# Reshaping a minibinder against a bacterial ERCC4 domain

The target was a bacterial ERCC4 domain-containing protein, possibly just one domain of it, and the binder was a 65-residue minibinder with two helices joined by a loop. All the structures and binding outcomes here came from models, and none was measured.

Target sequence: MVNDKIIACICEGSAESAIVNKLMDEGKLVFSRDDLLDNEVIRCRSAGKFQEKYLGKGFTKKITVYRILDSRREDFKLNKAYKSKIDVINIITAPEIEMLVIINEGKYLQYSKVKSKTKPSEFCKNTLKFSKVKSTEFITDYFSNVDDLINAIFEYKRLSNIPSGEKCLADLLVKKEG

Starting binder: GLEERARELRAIILALSPILDRLDAEEDRLIENGEDGDPTDEEFRAVLKVYNAVYEEWGDVVARI

The site on the target was polar and highly charged. Arg43 and Arg45 lay in a loop leading through Ser46 into a helix carrying Gly48, Lys49, Gln51 and Glu52. Lys77 and Asn79 lay toward one end of the site, and Ser14, Lys132 and Ser135 toward the other.

Every replacement was made in the binder, and each mutant was compared with the parent, meaning the best design up to that point.

## Leucine 20 to histidine, aspartate 24 to glutamate

In the binder's first helix, Leu20 rested against the target's Lys49, and Asp24 formed salt bridges with its Arg43 and Arg45. With histidine and glutamate in their places, the binder appeared to match the parent in predicted binding, and the parent stayed.

His20 still lay against Lys49, but Glu24 only grazed the arginines. New hydrogen bonds elsewhere, including one from the binder's Asn52 to the backbone of the target's Gly48, may have offset the lost salt bridges.

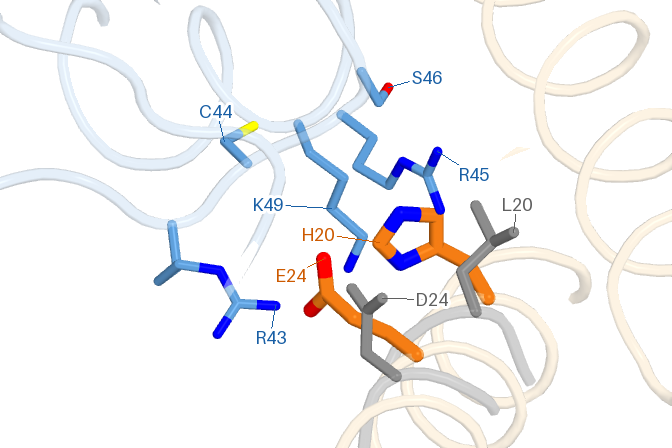
Leucine 20 to histidine and aspartate 24 to glutamate beside the target's Arg43, Arg45 and Lys49, with old side chains gray, new ones orange and target residues blue. In every panel, a dashed line is a polar contact in that particular model; some don't hold up in repeat predictions, and the text doesn't count them.

## Glutamate 32 to glutamine

Glu32, late in the first helix, lay against the target's Ser135 and made hydrogen bonds involving the backbone with Lys132 and Thr136. What glutamine did to predicted binding was strengthen it, and this mutant became the parent.

Gln32 kept the contacts with Ser135 and the Thr136 backbone, and added hydrogen bonds to Ser14 and the Thr136 side chain. An amide can both donate and accept hydrogen bonds, which probably suited these hydroxyl groups.

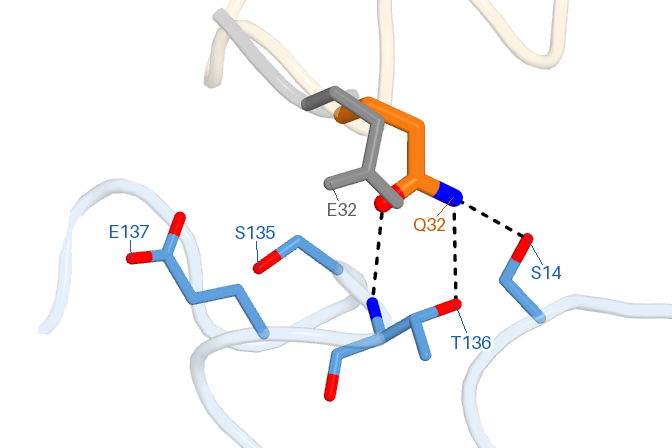
Glutamate 32 to glutamine, with the target's Ser14, Ser135, Thr136 and Glu137.

## Arginine 10 to lysine, arginine 45 to methionine

Arg10, in the first helix, formed a salt bridge with the target's Glu52. The binder's Arg45, in the second helix, sat close to the target's like-charged Arg45. Lysine and methionine together probably impaired binding, according to the prediction, and were dropped.

Lys10 found no lasting partner, and the binder's Tyr55 also lost hold of Glu52. Met45 removed a charge clash but hardly reached the target. The shorter lysine may have been unable to stand in for arginine, though neither replacement was tried alone.

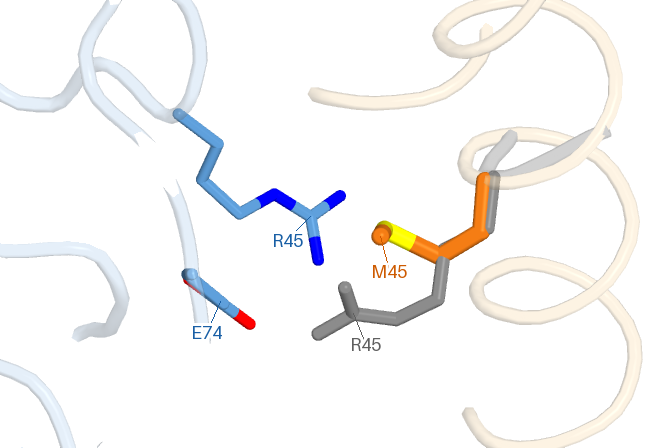
Arginine 45 to methionine, near the target's Arg45 and Glu74.

## Glutamate 27 to lysine, glycine 59 to glutamate

Glu27, in the first helix, paired with the target's Arg45, while Gly59, far along the second, just brushed Asn79. With lysine and glutamate there, the interface was expected to become stronger, and both were carried forward.

Glu59 lay against Asn79 and hydrogen-bonded to it and to the target's Gln51. Lys27, however, traded a salt bridge for a positive charge near Arg43 and Arg45. The contacts point to Glu59 as the likelier contributor, but its effect was never isolated.

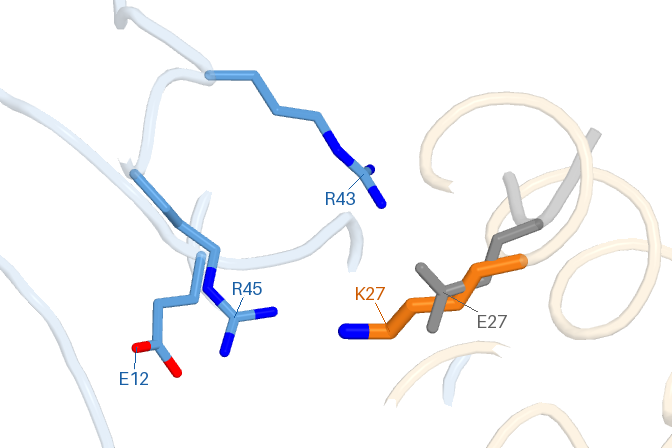
Glutamate 27 to lysine, with the target's Glu12, Arg43 and Arg45.

## Aspartate 28 to tryptophan, tyrosine 51 to glutamate

Asp28, in the first helix, hydrogen-bonded to the target's Ser14 and formed a salt bridge with Arg43. Tyr51, in the second, leaned on Ser46 and Lys49. Following their replacement with tryptophan and glutamate, predicted binding was greatly reduced, and the parent stayed.

The mutant could not be placed reliably on the target, so its contacts offered no explanation. Tryptophan may have been too bulky, or glutamate a poor substitute for a ring.

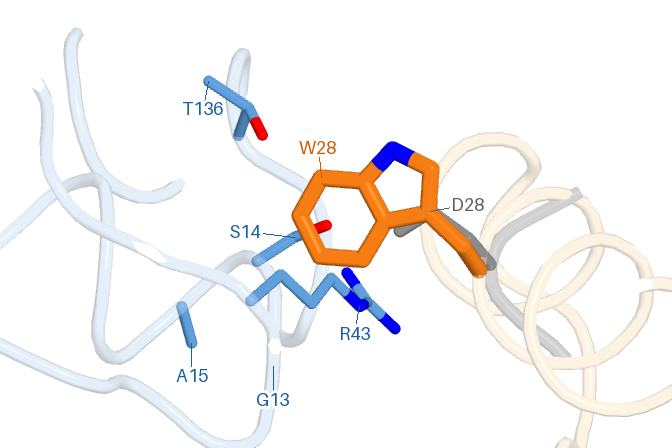
Aspartate 28 to tryptophan, laid onto the parent's pose near the target's Ser14, Arg43 and Thr136.

## Aspartate 41 to glycine, phenylalanine 44 to leucine

Both second-helix residues met the target's Arg45, Asp41 through a salt bridge and Phe44 through packing. With glycine and leucine in place, the binder appeared to underperform the parent in the model and was set aside.

Leu44 still touched the arginine, but Gly41 made no consistent contact. Plausible costs included the missing charge, the missing aromatic face and glycine's tendency to loosen a helix.

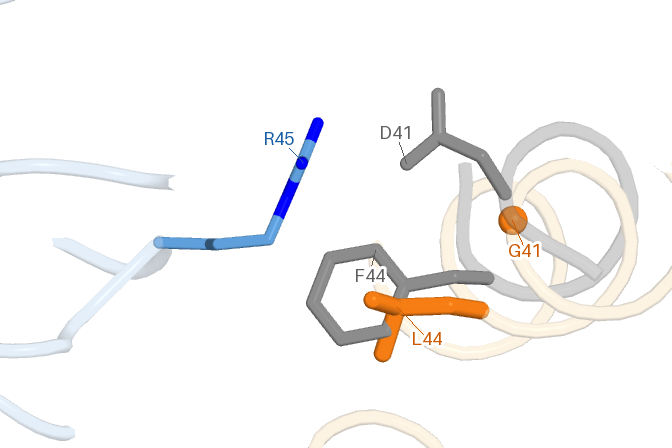
Aspartate 41 to glycine and phenylalanine 44 to leucine, around the target's Arg45.

## Arginine 10 to valine, serine 17 to alanine

Along the first helix, Arg10 paired with the target's Glu52, and Ser17 hydrogen-bonded to Lys49. What valine and alanine did to computed binding was weaken it sharply, so neither was kept.

Val10 lost touch with the target, and Ala17 only skimmed Lys49. Neither side chain can make a hydrogen bond, so this stretch of helix probably lost its polar anchors.

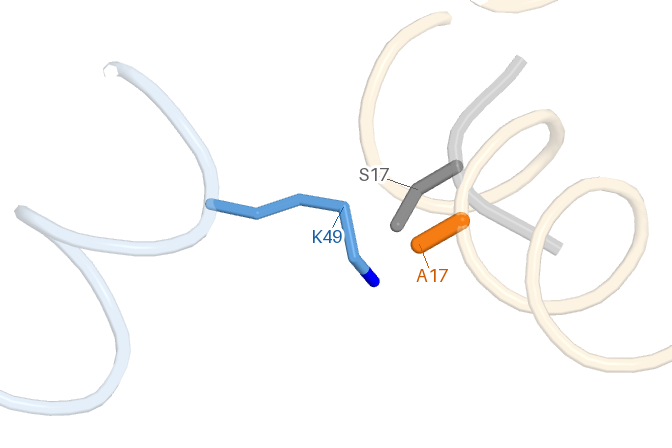
Serine 17 to alanine, opposite the target's Lys49.

## Asparagine 52 to leucine

Asn52, in the second helix, made only glancing contact with the target's Ser46. Leucine there probably impaired binding severely, by the model's estimate, and the parent stayed.

Leu52 did settle against Ser46, but the binder's Leu48 came away from the target's Arg45 and Ser46, and Tyr51 came away from Ser46. The hydrophobic newcomer seems to have displaced its neighbors, losing more packing than it gained.

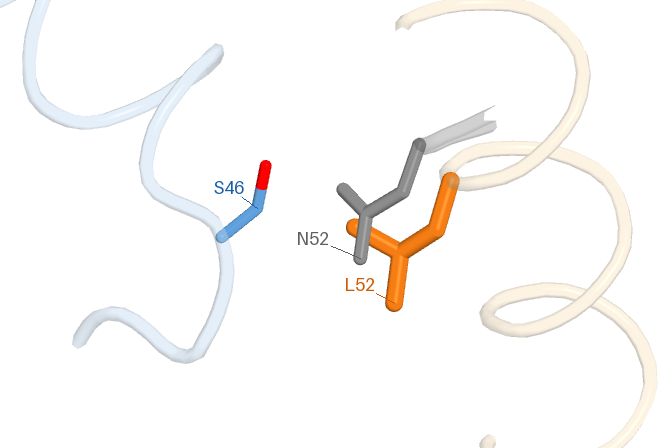
Asparagine 52 to leucine, next to the target's Ser46.

## Aspartate 28 to proline, glutamine 32 to histidine

These first-helix residues shared the target's Ser14, with Asp28 also holding Arg43 and Gln32 reaching Ser135 and Thr136. With proline and histidine, the interface was predicted to become much weaker, and the mutant was discarded.

The binder took a different pose, in which Pro28 had no stable contact and His32 made a backbone hydrogen bond with the target's Asn151. Proline disrupts helices, making it a likely culprit, although histidine may have shared the blame.

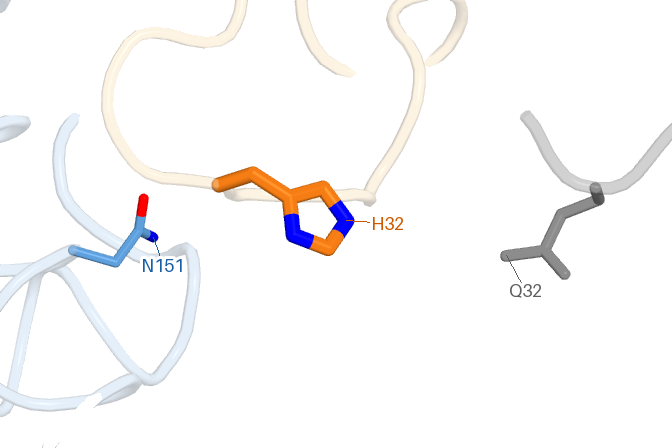
Glutamine 32 to histidine near the target's Asn151, with the old binder laid onto the new pose.

## Aspartate 24 to histidine, phenylalanine 44 to tyrosine

Asp24 formed a salt bridge with the target's Arg43, and Phe44 lay against its Arg45. Following the change to histidine and tyrosine, modelled binding was greatly reduced, leaving the parent in place.

Both new rings touched the same arginines as before, but the salt bridge was gone, as was the packing of the binder's Tyr51 on Ser46. Losing an acid beside Arg43 may have mattered, though these modest changes did not fully explain so large a drop.

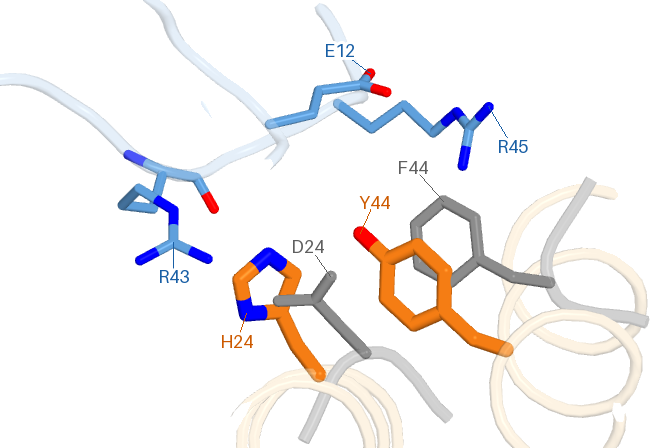
Aspartate 24 to histidine and phenylalanine 44 to tyrosine, with the target's Glu12, Arg43 and Arg45.

## Aspartate 24 to glutamate, glutamate 56 to aspartate

Asp24 paired with the target's Arg43, while Glu56, in the second helix, scarcely met Lys77. With the two acids exchanged, the binder was predicted to roughly match the parent, which was retained.

Glu24 kept the salt bridge and Asp56 remained marginal, although the binder's Asp28 lost its hydrogen bond to Ser14. Preserving the charges was apparently enough.

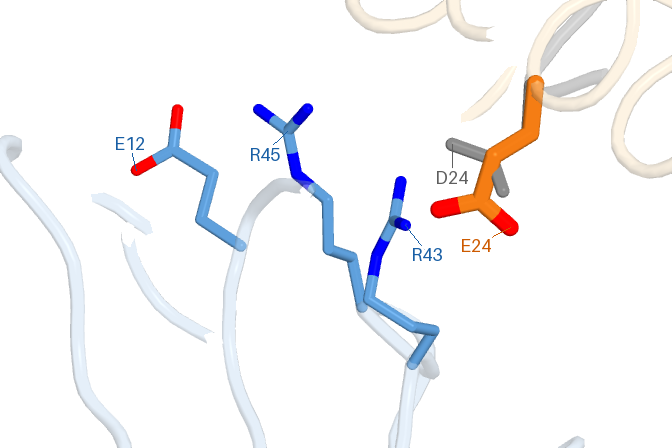
Aspartate 24 to glutamate, facing the target's Glu12, Arg43 and Arg45.

## Glycine 34 to tryptophan, aspartate 41 to glutamine

Gly34, in the binder's loop, lightly touched the target's Lys125, Ser131 and Lys132, and Asp41 paired with the target's Arg45. What tryptophan and glutamine did to predicted binding was weaken it drastically, and both were dropped.

No dependable pose emerged, so any reason is speculative. The large ring may have crowded the loop, while glutamine removed a charge that complemented the arginine.

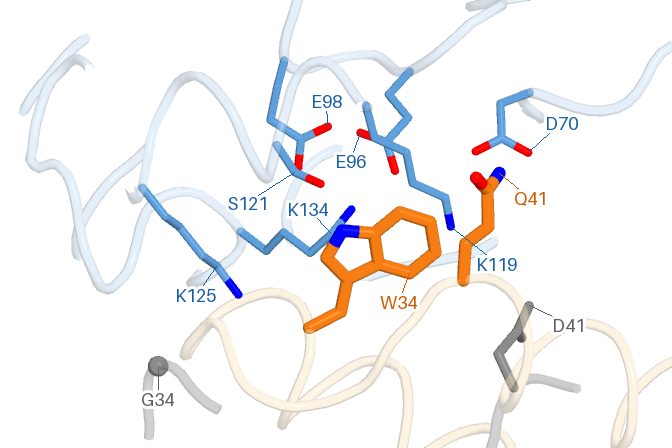
Glycine 34 to tryptophan and aspartate 41 to glutamine, laid onto the parent's pose near the target's Asp70, Lys119, Lys125 and Lys134.

## Aspartate 28 to tyrosine, aspartate 38 to glutamate

Asp28 engaged the target's Ser14 and Arg43. Asp38, early in the second helix, paired with Lys119 but also sat near the acidic Glu122. Tyrosine and glutamate probably made little difference to computed binding, and the parent stayed.

Tyr28 lay against Ser14 and Arg43, perhaps making up in packing what it lost in polar bonds. Glu38 drifted out of contact, shedding attraction and repulsion alike. Position 28 evidently did not require an acid.

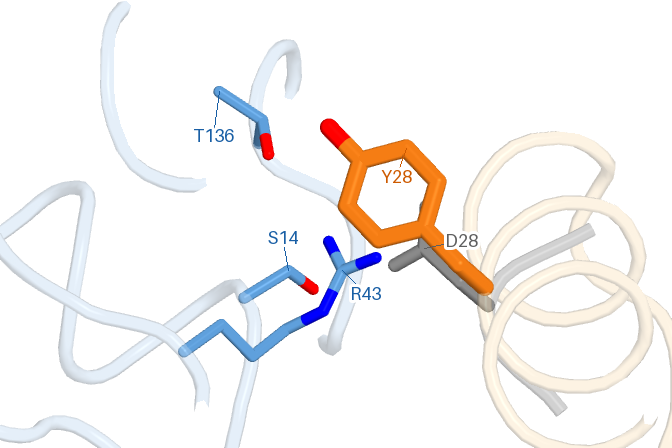
Aspartate 28 to tyrosine, with the target's Ser14, Arg43 and Thr136.

## Glycine 34 to serine

The loop's Gly34 had only faint contact with the target's Lys125, Ser131 and Lys132. With serine there, the interface was expected to become far weaker, and glycine was kept.

Ser34 rested on Lys132, which did not account for the loss. Glycine allows backbone angles that other residues resist, so the loop may have needed it to turn. That would also fit the tryptophan mutant.

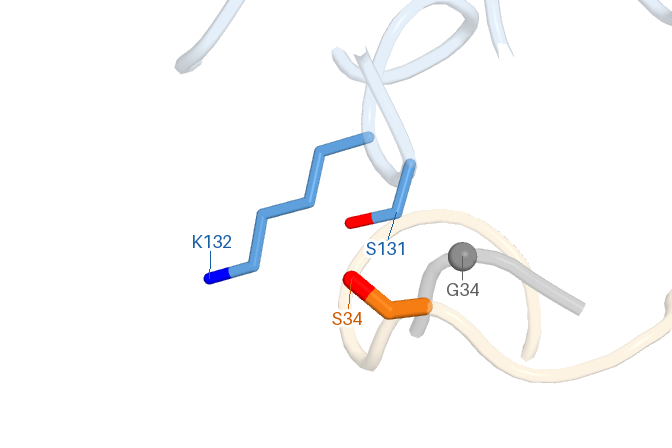
Glycine 34 to serine, beside the target's Ser131 and Lys132.

## Tyrosine 51 to histidine, glutamate 56 to glutamine

In the second helix, Tyr51 leaned on the target's Ser46 and Lys49, and Glu56 just reached Lys77. Following the change to histidine and glutamine, predicted binding was enhanced, and this mutant became the parent.

His51 stayed against Lys49 and added a hydrogen bond to Ser46, while Gln56 settled onto Lys77. The binder's Ser17 and Gln32 also gained backbone hydrogen bonds with Lys49 and Lys132, respectively. A smaller polar ring and a neutral amide may have let the helices sit more snugly, though their contributions could not be separated.

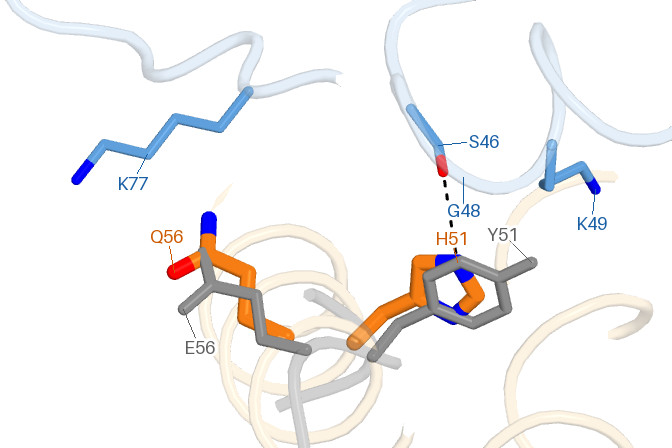
Tyrosine 51 to histidine and glutamate 56 to glutamine, with the target's Ser46, Gly48, Lys49 and Lys77.

## Alanine 63 to glutamate

Ala63, near the end of the second helix, had no regular contact with the target. With glutamate in place, the binder appeared to match the parent in the model, so alanine stayed.

Glu63 formed a salt bridge with the target's Lys80. At the edge of the interface, where water probably competes for both charges, such a pair may add little.

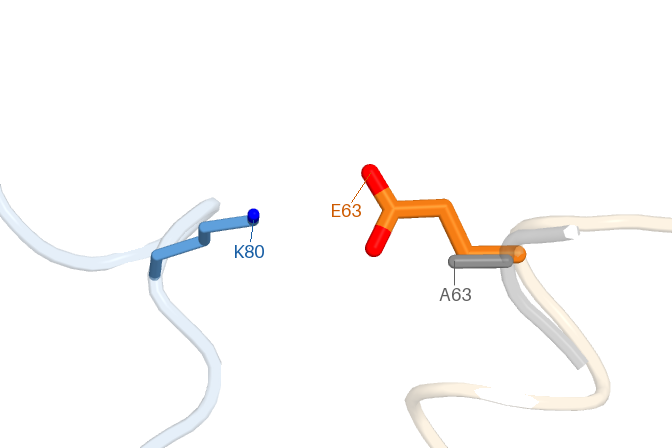
Alanine 63 to glutamate, near the target's Lys80.

## The final design

The best design carried glutamate 27 to lysine, glutamate 32 to glutamine, tyrosine 51 to histidine, glutamate 56 to glutamine and glycine 59 to glutamate. It was predicted to bind far better than the starting binder, and its interface was modelled with confidence.

Final binder: GLEERARELRAIILALSPILDRLDAEKDRLIQNGEDGDPTDEEFRAVLKVHNAVYQEWEDVVARI

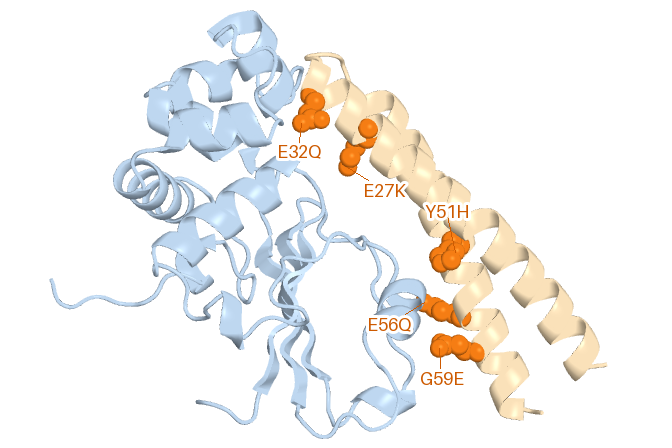
The final complex, with the target pale blue, the binder pale orange and side chains that differ from the start as orange spheres.

## What this target wants

The predictions favored acids facing the target's arginines, with binder position 24 meeting Arg43 and Asp41 meeting Arg45, backed by packing from Phe44 and Leu48. Position 28 accepted either aspartate or, alongside another replacement, tyrosine. At the target's Lys49 and Glu52, the favored design kept the polar grip of Ser17, Asp21, Arg10 and Tyr55.

The predicted gains came with side chains able to hydrogen-bond to neutral polar groups: His51 with the target's Ser46, Glu59 with its Gln51 and Asn79, and Gln32 near its Ser14 and Thr136. Only Gln32 was tested alone, and its side-chain bonds did not persist in the final model. Gln56 added packing on Lys77, whereas Lys27 may simply have been a passenger.

The predictions argued most directly against replacing the loop's Gly34 or putting leucine at position 52. Paired replacements also cautioned against proline in the first helix and against removing Arg10, Ser17 or the acids at 24 and 41. An added contact was not enough by itself, and the favored designs gained theirs while keeping the core of the interface in place.